# Nanobody changes at the interface with a DUF2478 protein

The target was a DUF2478 domain-containing protein from unclassified Betaproteobacteria, possibly a single domain of it.

Target sequence: MEGDIMKRKFQLLPGVVQVSLEHGETPVDIVPVLSDAAKLARAKRRQDLLVVSGLGDPATSQAVSTAIEEIYALGAPPPFRIAFVACMLPQYNVYHFAERYAQRFGIVAKVLVSLRDAKDWLGLREDLRSAVVQR

Starting nanobody (VHH), numbered sequentially: DVQLQESGGGSVQAGGSLTLSCTASGLNIRSSSMGWYRQAPGKERELIATIRNPRRTFYKDSVQGRFIITRDNTGDNTKSTVTLQMNRLKPEDTAVYYCNTIDFQTEEETWGQGTRVTVSS

Predicted structure:
């Protein structure tokens, strides 16, 4: 975790915690990464997660559903939103399953293919012109 | 195809206990979740409890400590039975209870037909 070779990157944005799932020479384990992101969101009063999937993201439907269950166990108040950015077909399919699985816990999830679309969905890029055009 | 058979519903006085059972055949035991939802009249279906194995169980706050979910696998990994032991029942627990399974490899979700539970005051 503290080595220069592998790093998790959490970024605090307005209302959102952003986390990347790909680093350096080894893939990250999505379960503790998402759990830690949700704990950070709770501590910093953010209700939304932005999860950026990159090359080498090893997430499976079993791992993502475990992560969703751990986020639910933290007691985050609804609505708690998770945007997954996945540009590779296998990871898109995993996170599309995650959309459906999260609904059983009252967590609103959406998979998107670009960071821009995810930020728009989370309301991070909204302004007067953007809101009018995209609504 | 996953097939579900539910049993154990009925009527009980407040403070009583009931046990619901659901047996799944065709379910991938190693990569699946089983659980229970309920739907009271005029309300949305809600998650009550889920289990993958004895160390991965989840409960809705309102039933925590009163309901116990367990899962037993039999028949050479061909059948899995989930049981919901419901204790200290309250009239607000009155609902139709639905067994639910999710296979994480196929991403298929299967629902039971529903089992009515009535708790009278």

All structures described here, and every gain, loss or neutral effect, were computed rather than measured.

## CDR2 and the CDR3 loop

Step 1 introduced F58L in CDR2. The contacts of Phe58 were uncertain because the starting nanobody could not be placed reliably on the target. The change was predicted to improve binding greatly, and this design became the current lead. Leu58 rested against target Glu69, Tyr72 and Phe105, a largely aromatic patch that may accommodate a compact aliphatic side chain better than a rigid ring.

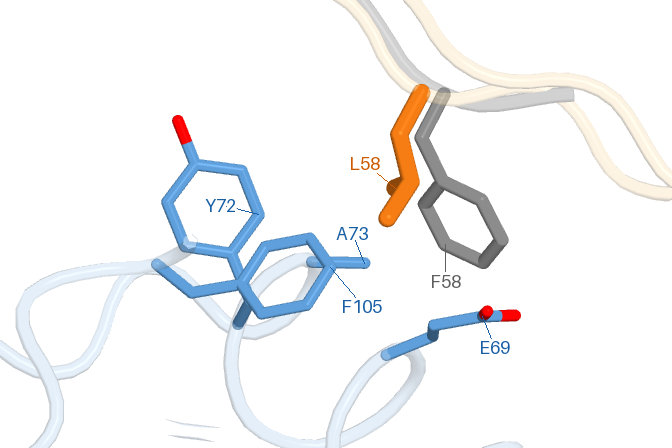
F58L near target Glu69, Tyr72, Ala73 and Phe105, with the old side chain in gray, the new one in orange and target residues in blue. Only one of the repeated predictions is pictured each time, with dashes for its possible hydrogen bonds; the text follows the consensus of the predictions, so the two can differ.

Step 2 made Q105E+E107Q in CDR3. Binder Gln105 had no lasting target contact, while Glu107 touched target Phe97, hydrogen-bonded to Ser61 and formed a salt bridge with Arg100. The pair outperformed the current lead in silico and was carried forward. Glu105 also stayed clear of the target, while Gln107 kept the Ser61 and Phe97 contacts and exchanged the salt bridge for a hydrogen bond to the target Asn93 backbone. An amide can donate as well as accept hydrogen bonds, which may have helped, although neither change was tested alone.

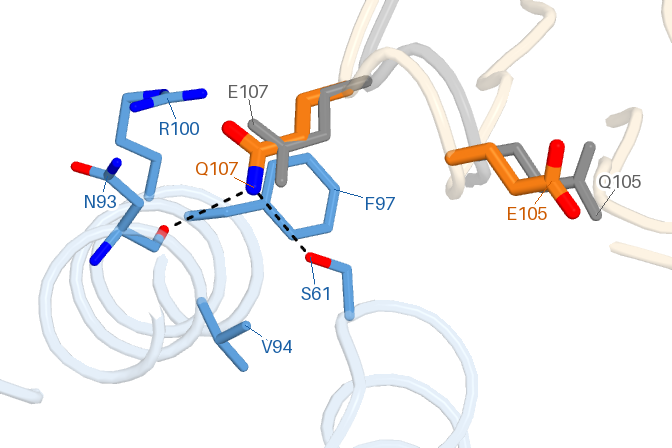
Q105E+E107Q with target Ser61, Asn93, Phe97 and Arg100.

Step 3 tested R56L in CDR2, where Arg56 lay against target Thr66 and paired with Glu70. This was expected to reduce affinity sharply. Leu56 made no consistent contact, and framework Tyr37 lost its hydrogen bond to target Arg104. Losing the charge pair was the likely cause.

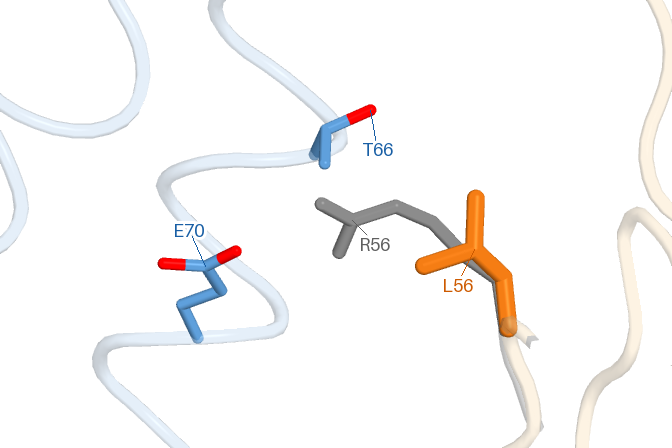
R56L with target Thr66 and Glu70.

## The target surface around Ser65 and the flanking loop positions

Step 4 combined R52Y+F104I. In CDR2, Arg52 had hydrogen-bonded to target Ser65 and Thr66 and formed a salt bridge with Glu69. In CDR3, Phe104 had packed against target Gln62, Ser65, Phe97 and Tyr101. The combination was computed to be highly unfavorable, and no dependable binding orientation remained. Removal of the charge, the ring at 104 or both could have been responsible.

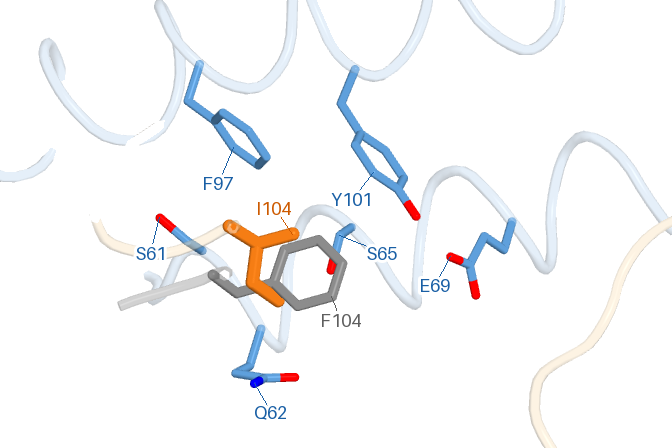
F104I with target Gln62, Ser65, Phe97 and Tyr101.

Step 5 replaced the same phenylalanine alone, with F104H. The modelled interface improved markedly, making this the current lead. His104 retained all four packing partners and added a hydrogen bond to target Ser65 and a backbone-to-backbone bond with Gln62. Binder Tyr59 and Gln107 gained hydrogen bonds to target Tyr72 and Arg100, respectively, while both CDR2 arginines lost touch with Thr66. A polar ring probably suited a site that mixes aromatic and polar residues.

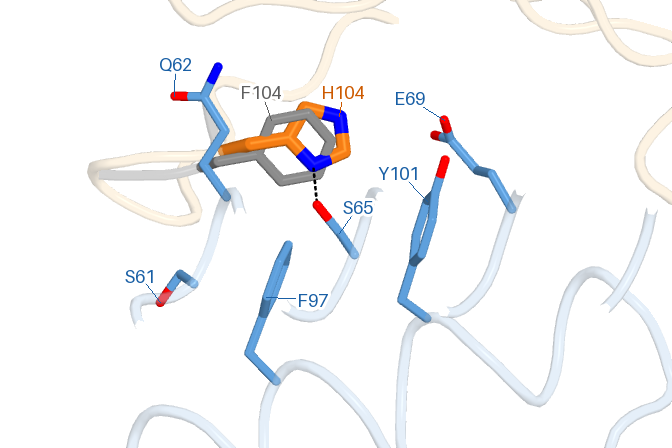
F104H with target Gln62, Ser65, Phe97 and Tyr101.

Step 6 examined Y59W in CDR2, where Tyr59 bonded to target Tyr72 through its backbone. The variant underperformed in silico. Trp59 preserved that bond, but binder Arg52 lost its hydrogen bond to target Ser65, as did Gln107 to target Arg100. The larger ring may have shifted the nanobody, though the local contacts did not explain the result.

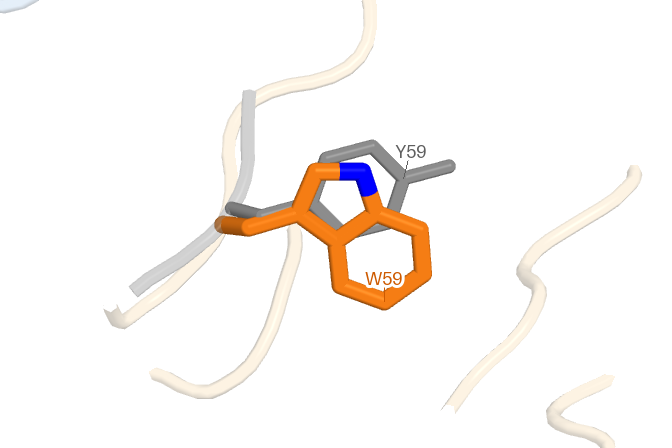
Y59W, with no target residue near enough to be drawn.

Step 7 made T106N at a CDR3 position without a persistent target contact. Predicted binding was essentially unchanged, and Thr106 was kept. Asn106 did not engage the target either, which probably explains the tolerance.

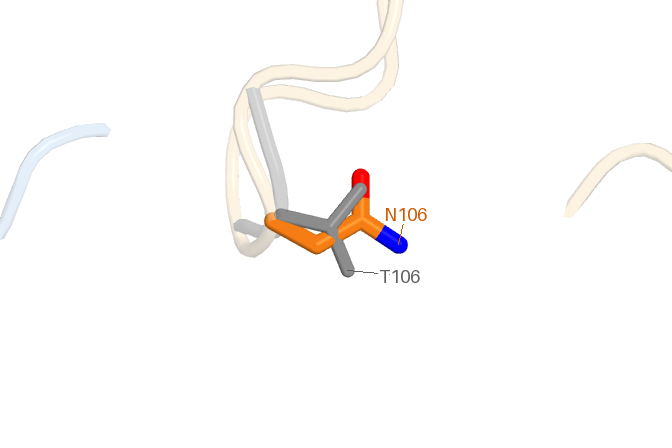
T106N, with no target residue within drawing range.

Step 8 paired R52F+I102L. Arg52 had bonded to target Ser65 and Glu69, and CDR3 Ile102 had leaned on target Phe97 and Tyr101. The pair was predicted to impair binding severely. Leu102 kept both aromatic partners, but Phe52 made no stable contact. Binder Arg56 traded its salt bridge with target Glu70 for hydrogen bonds to Ser65 and Thr66, and His104 lost its backbone bond to target Gln62. Loss of Arg52 seemed the likelier cause, but it was not isolated.

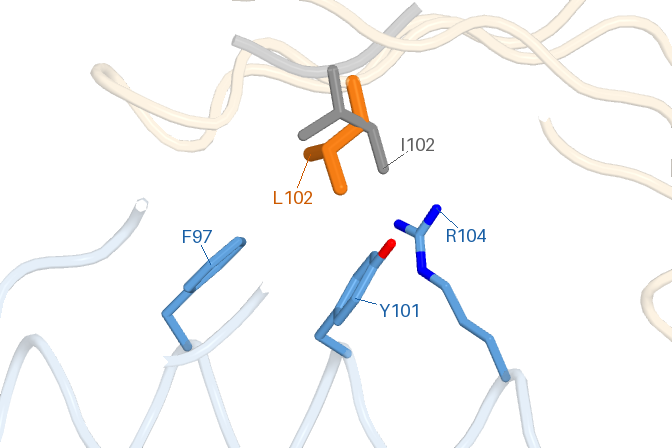
I102L with target Phe97, Tyr101 and Arg104.

Step 9 applied H104Q to the histidine that hydrogen-bonded to target Gln62 and Ser65 and packed on Phe97 and Tyr101. The modelled interface deteriorated substantially. Gln104 touched Gln62 and hydrogen-bonded to Ser65 and Tyr101, but the aromatic packing and the backbone bond were gone. Despite a few new contacts elsewhere, polarity without a ring appeared insufficient.

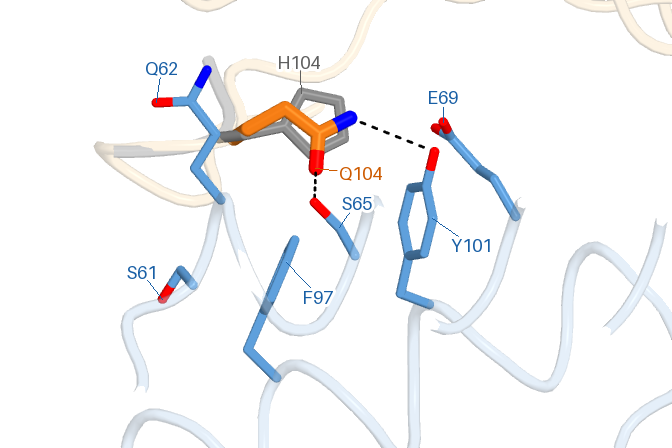
H104Q with target Gln62, Ser65, Phe97 and Tyr101.

Step 10 introduced R56P+H104R, replacing the partner of target Glu70 and the ring beside target Phe97 and Tyr101. A large reduction in affinity was expected. Pro56 held no target contact. The binder's new Arg104 bonded to target Gln62, Ser65, Thr66 and Glu69 but no longer packed against the two aromatics. Both losses echoed earlier steps, and their shares could not be separated.

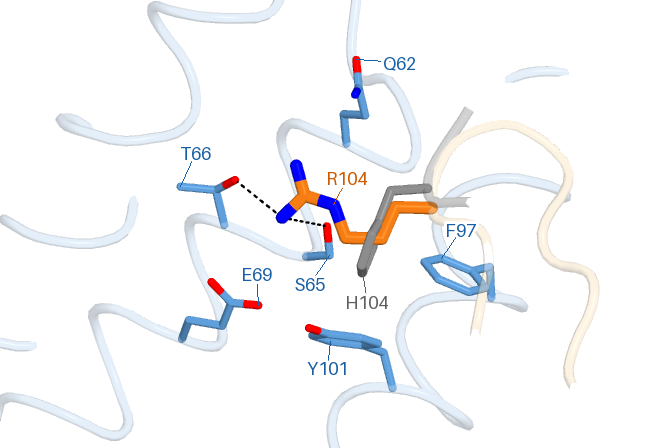
H104R with target Gln62, Ser65, Thr66, Glu69, Phe97 and Tyr101.

## The later CDR3 positions, CDR1 and CDR2

Step 11 tested E109Y in CDR3, where Glu109 formed a salt bridge with target Arg104. The change was computed to be strongly unfavorable. The nanobody could no longer be positioned with confidence, suggesting that this charge pair helped anchor it.

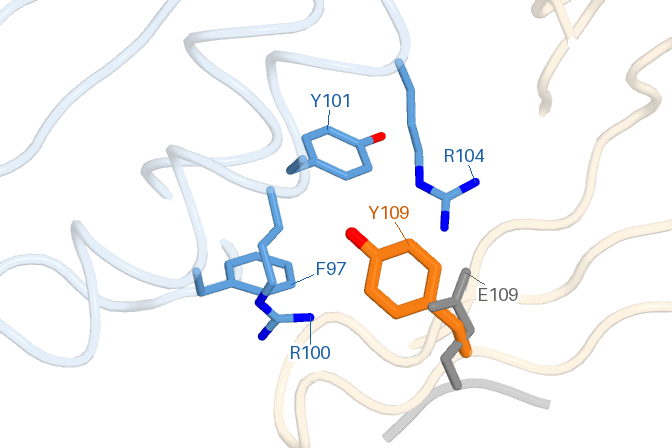
E109Y with target Phe97, Arg100, Tyr101 and Arg104.

Step 12 made E105D, shortening a binder side chain that only grazed target Gln62. The effect was computed to be neutral, and Glu105 stayed. Asp105 brushed target Ser61 and Gln62, and binder Arg52 gained a hydrogen bond to Gln62. Either acid seemed acceptable at this peripheral position.

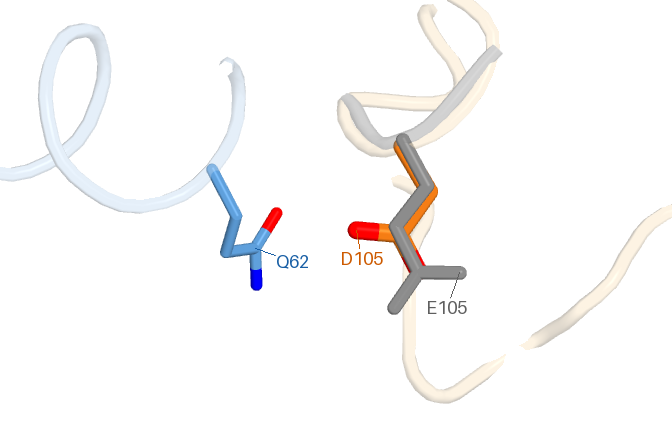
E105D with target Gln62.

Step 13 examined Q107D. Gln107 had hydrogen-bonded to target Ser61, Asn93 and Arg100 while resting on Phe97. The variant underperformed by a wide margin in silico. Asp107 kept only the Ser61 and Phe97 contacts and formed no salt bridge with Arg100. It probably lacked the reach and the hydrogen-bond donor of glutamine.

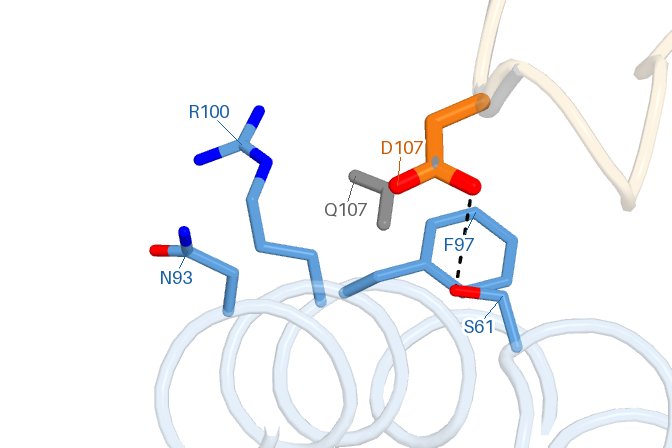
Q107D with target Ser61, Asn93, Phe97 and Arg100.

Step 14 combined H104F+Q107D, altering the residue bonded to target Gln62 and Ser65 and the one bonded to Ser61, Asn93 and Arg100. Binding was predicted to be greatly impaired. Phe104 packed broadly but made no hydrogen bonds, Asp107 again missed Asn93 and Arg100, and binder Tyr59 lost its bond to target Tyr72. Each residue had already fared worse in a single-change comparison, so both probably contributed.

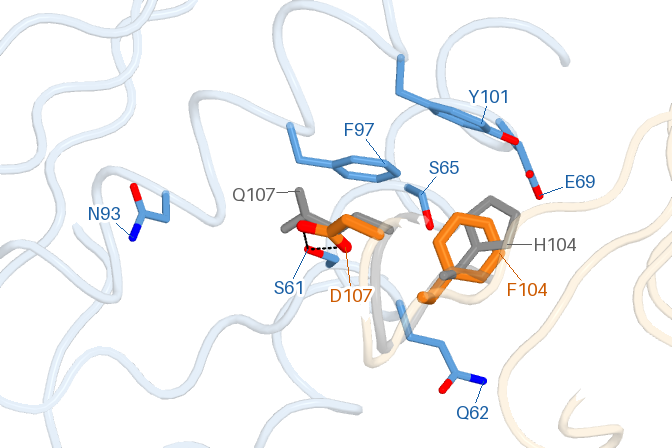
H104F+Q107D with target Ser61, Gln62, Ser65, Asn93, Phe97 and Tyr101.

Step 15 made R30I in CDR1, where Arg30 had only marginal contact with target Gln62. Affinity was expected to stay about the same, and the change was not adopted. Ile30 was just as peripheral, so the charge probably mattered little.

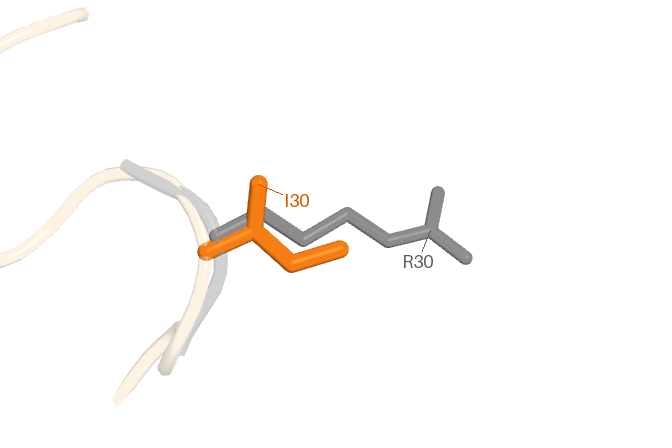
R30I, with no target residue close enough to show.

Step 16 introduced Y59V+Q107V, affecting the backbone link to target Tyr72 and the glutamine bonded to target Ser61, Asn93 and Arg100. The modelled interface deteriorated sharply. Val59 no longer engaged the target, and Val107 retained only its packing on Phe97, although binder His104 gained a backbone bond to target Ser61. Valine's side chain cannot hydrogen-bond, a plausible cost at 107, but either change may have contributed.

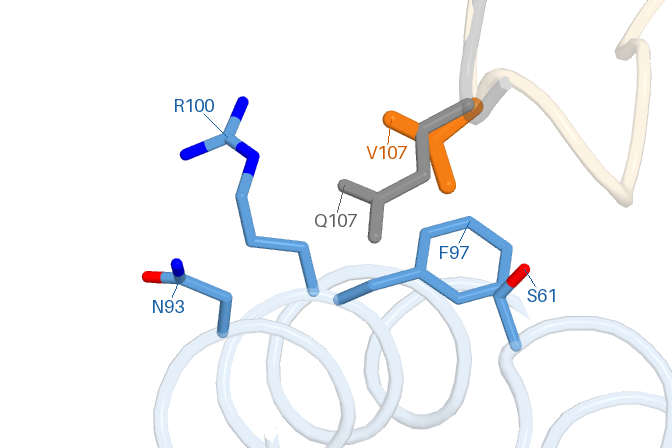
Q107V with target Ser61, Asn93, Phe97 and Arg100.

## The complex and the target's preferences

The best design came from step 5 and carried F58L+F104H+Q105E+E107Q. It was predicted to bind far better than the starting nanobody, with a confidently modelled interface.

Final sequence: DVQLQESGGGSVQAGGSLTLSCTASGLNIRSSSMGWYRQAPGKERELIATIRNPRRTLYKDSVQGRFIITRDNTGDNTKSTVTLQMNRLKPEDTAVYYCNTIDHETQEETWGQGTRVTVSS

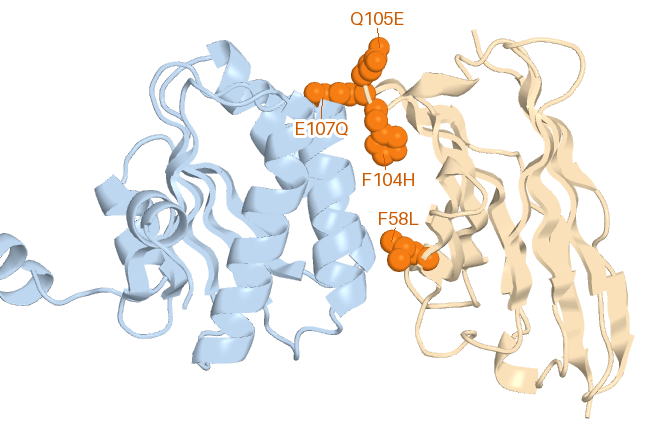
The final complex, with the target in pale blue, the binder in pale orange and the changed side chains as orange spheres.

On this helical surface, the predictions favored a polar ring, histidine, at binder position 104, bridging target Gln62 and Ser65 with Phe97 and Tyr101. They favored a long, neutral amide at 107 for target Ser61, Asn93 and Arg100, and leucine at 58 against target Tyr72 and Phe105. Binder Ile102 and framework Leu47 supplied further nonpolar packing, while Tyr37 and Tyr59 hydrogen-bonded to target Arg104 and Tyr72, respectively.

The predictions also favored keeping three charge pairs: binder Arg52 with target Glu69, binder Arg56 with target Glu70, and binder Glu109 with target Arg104. They argued against uncharged replacements at those sites, side chains without a ring at 104, short side chains at 107 and tryptophan at 59. Binder positions 30, 105 and 106 tolerated the changes tried.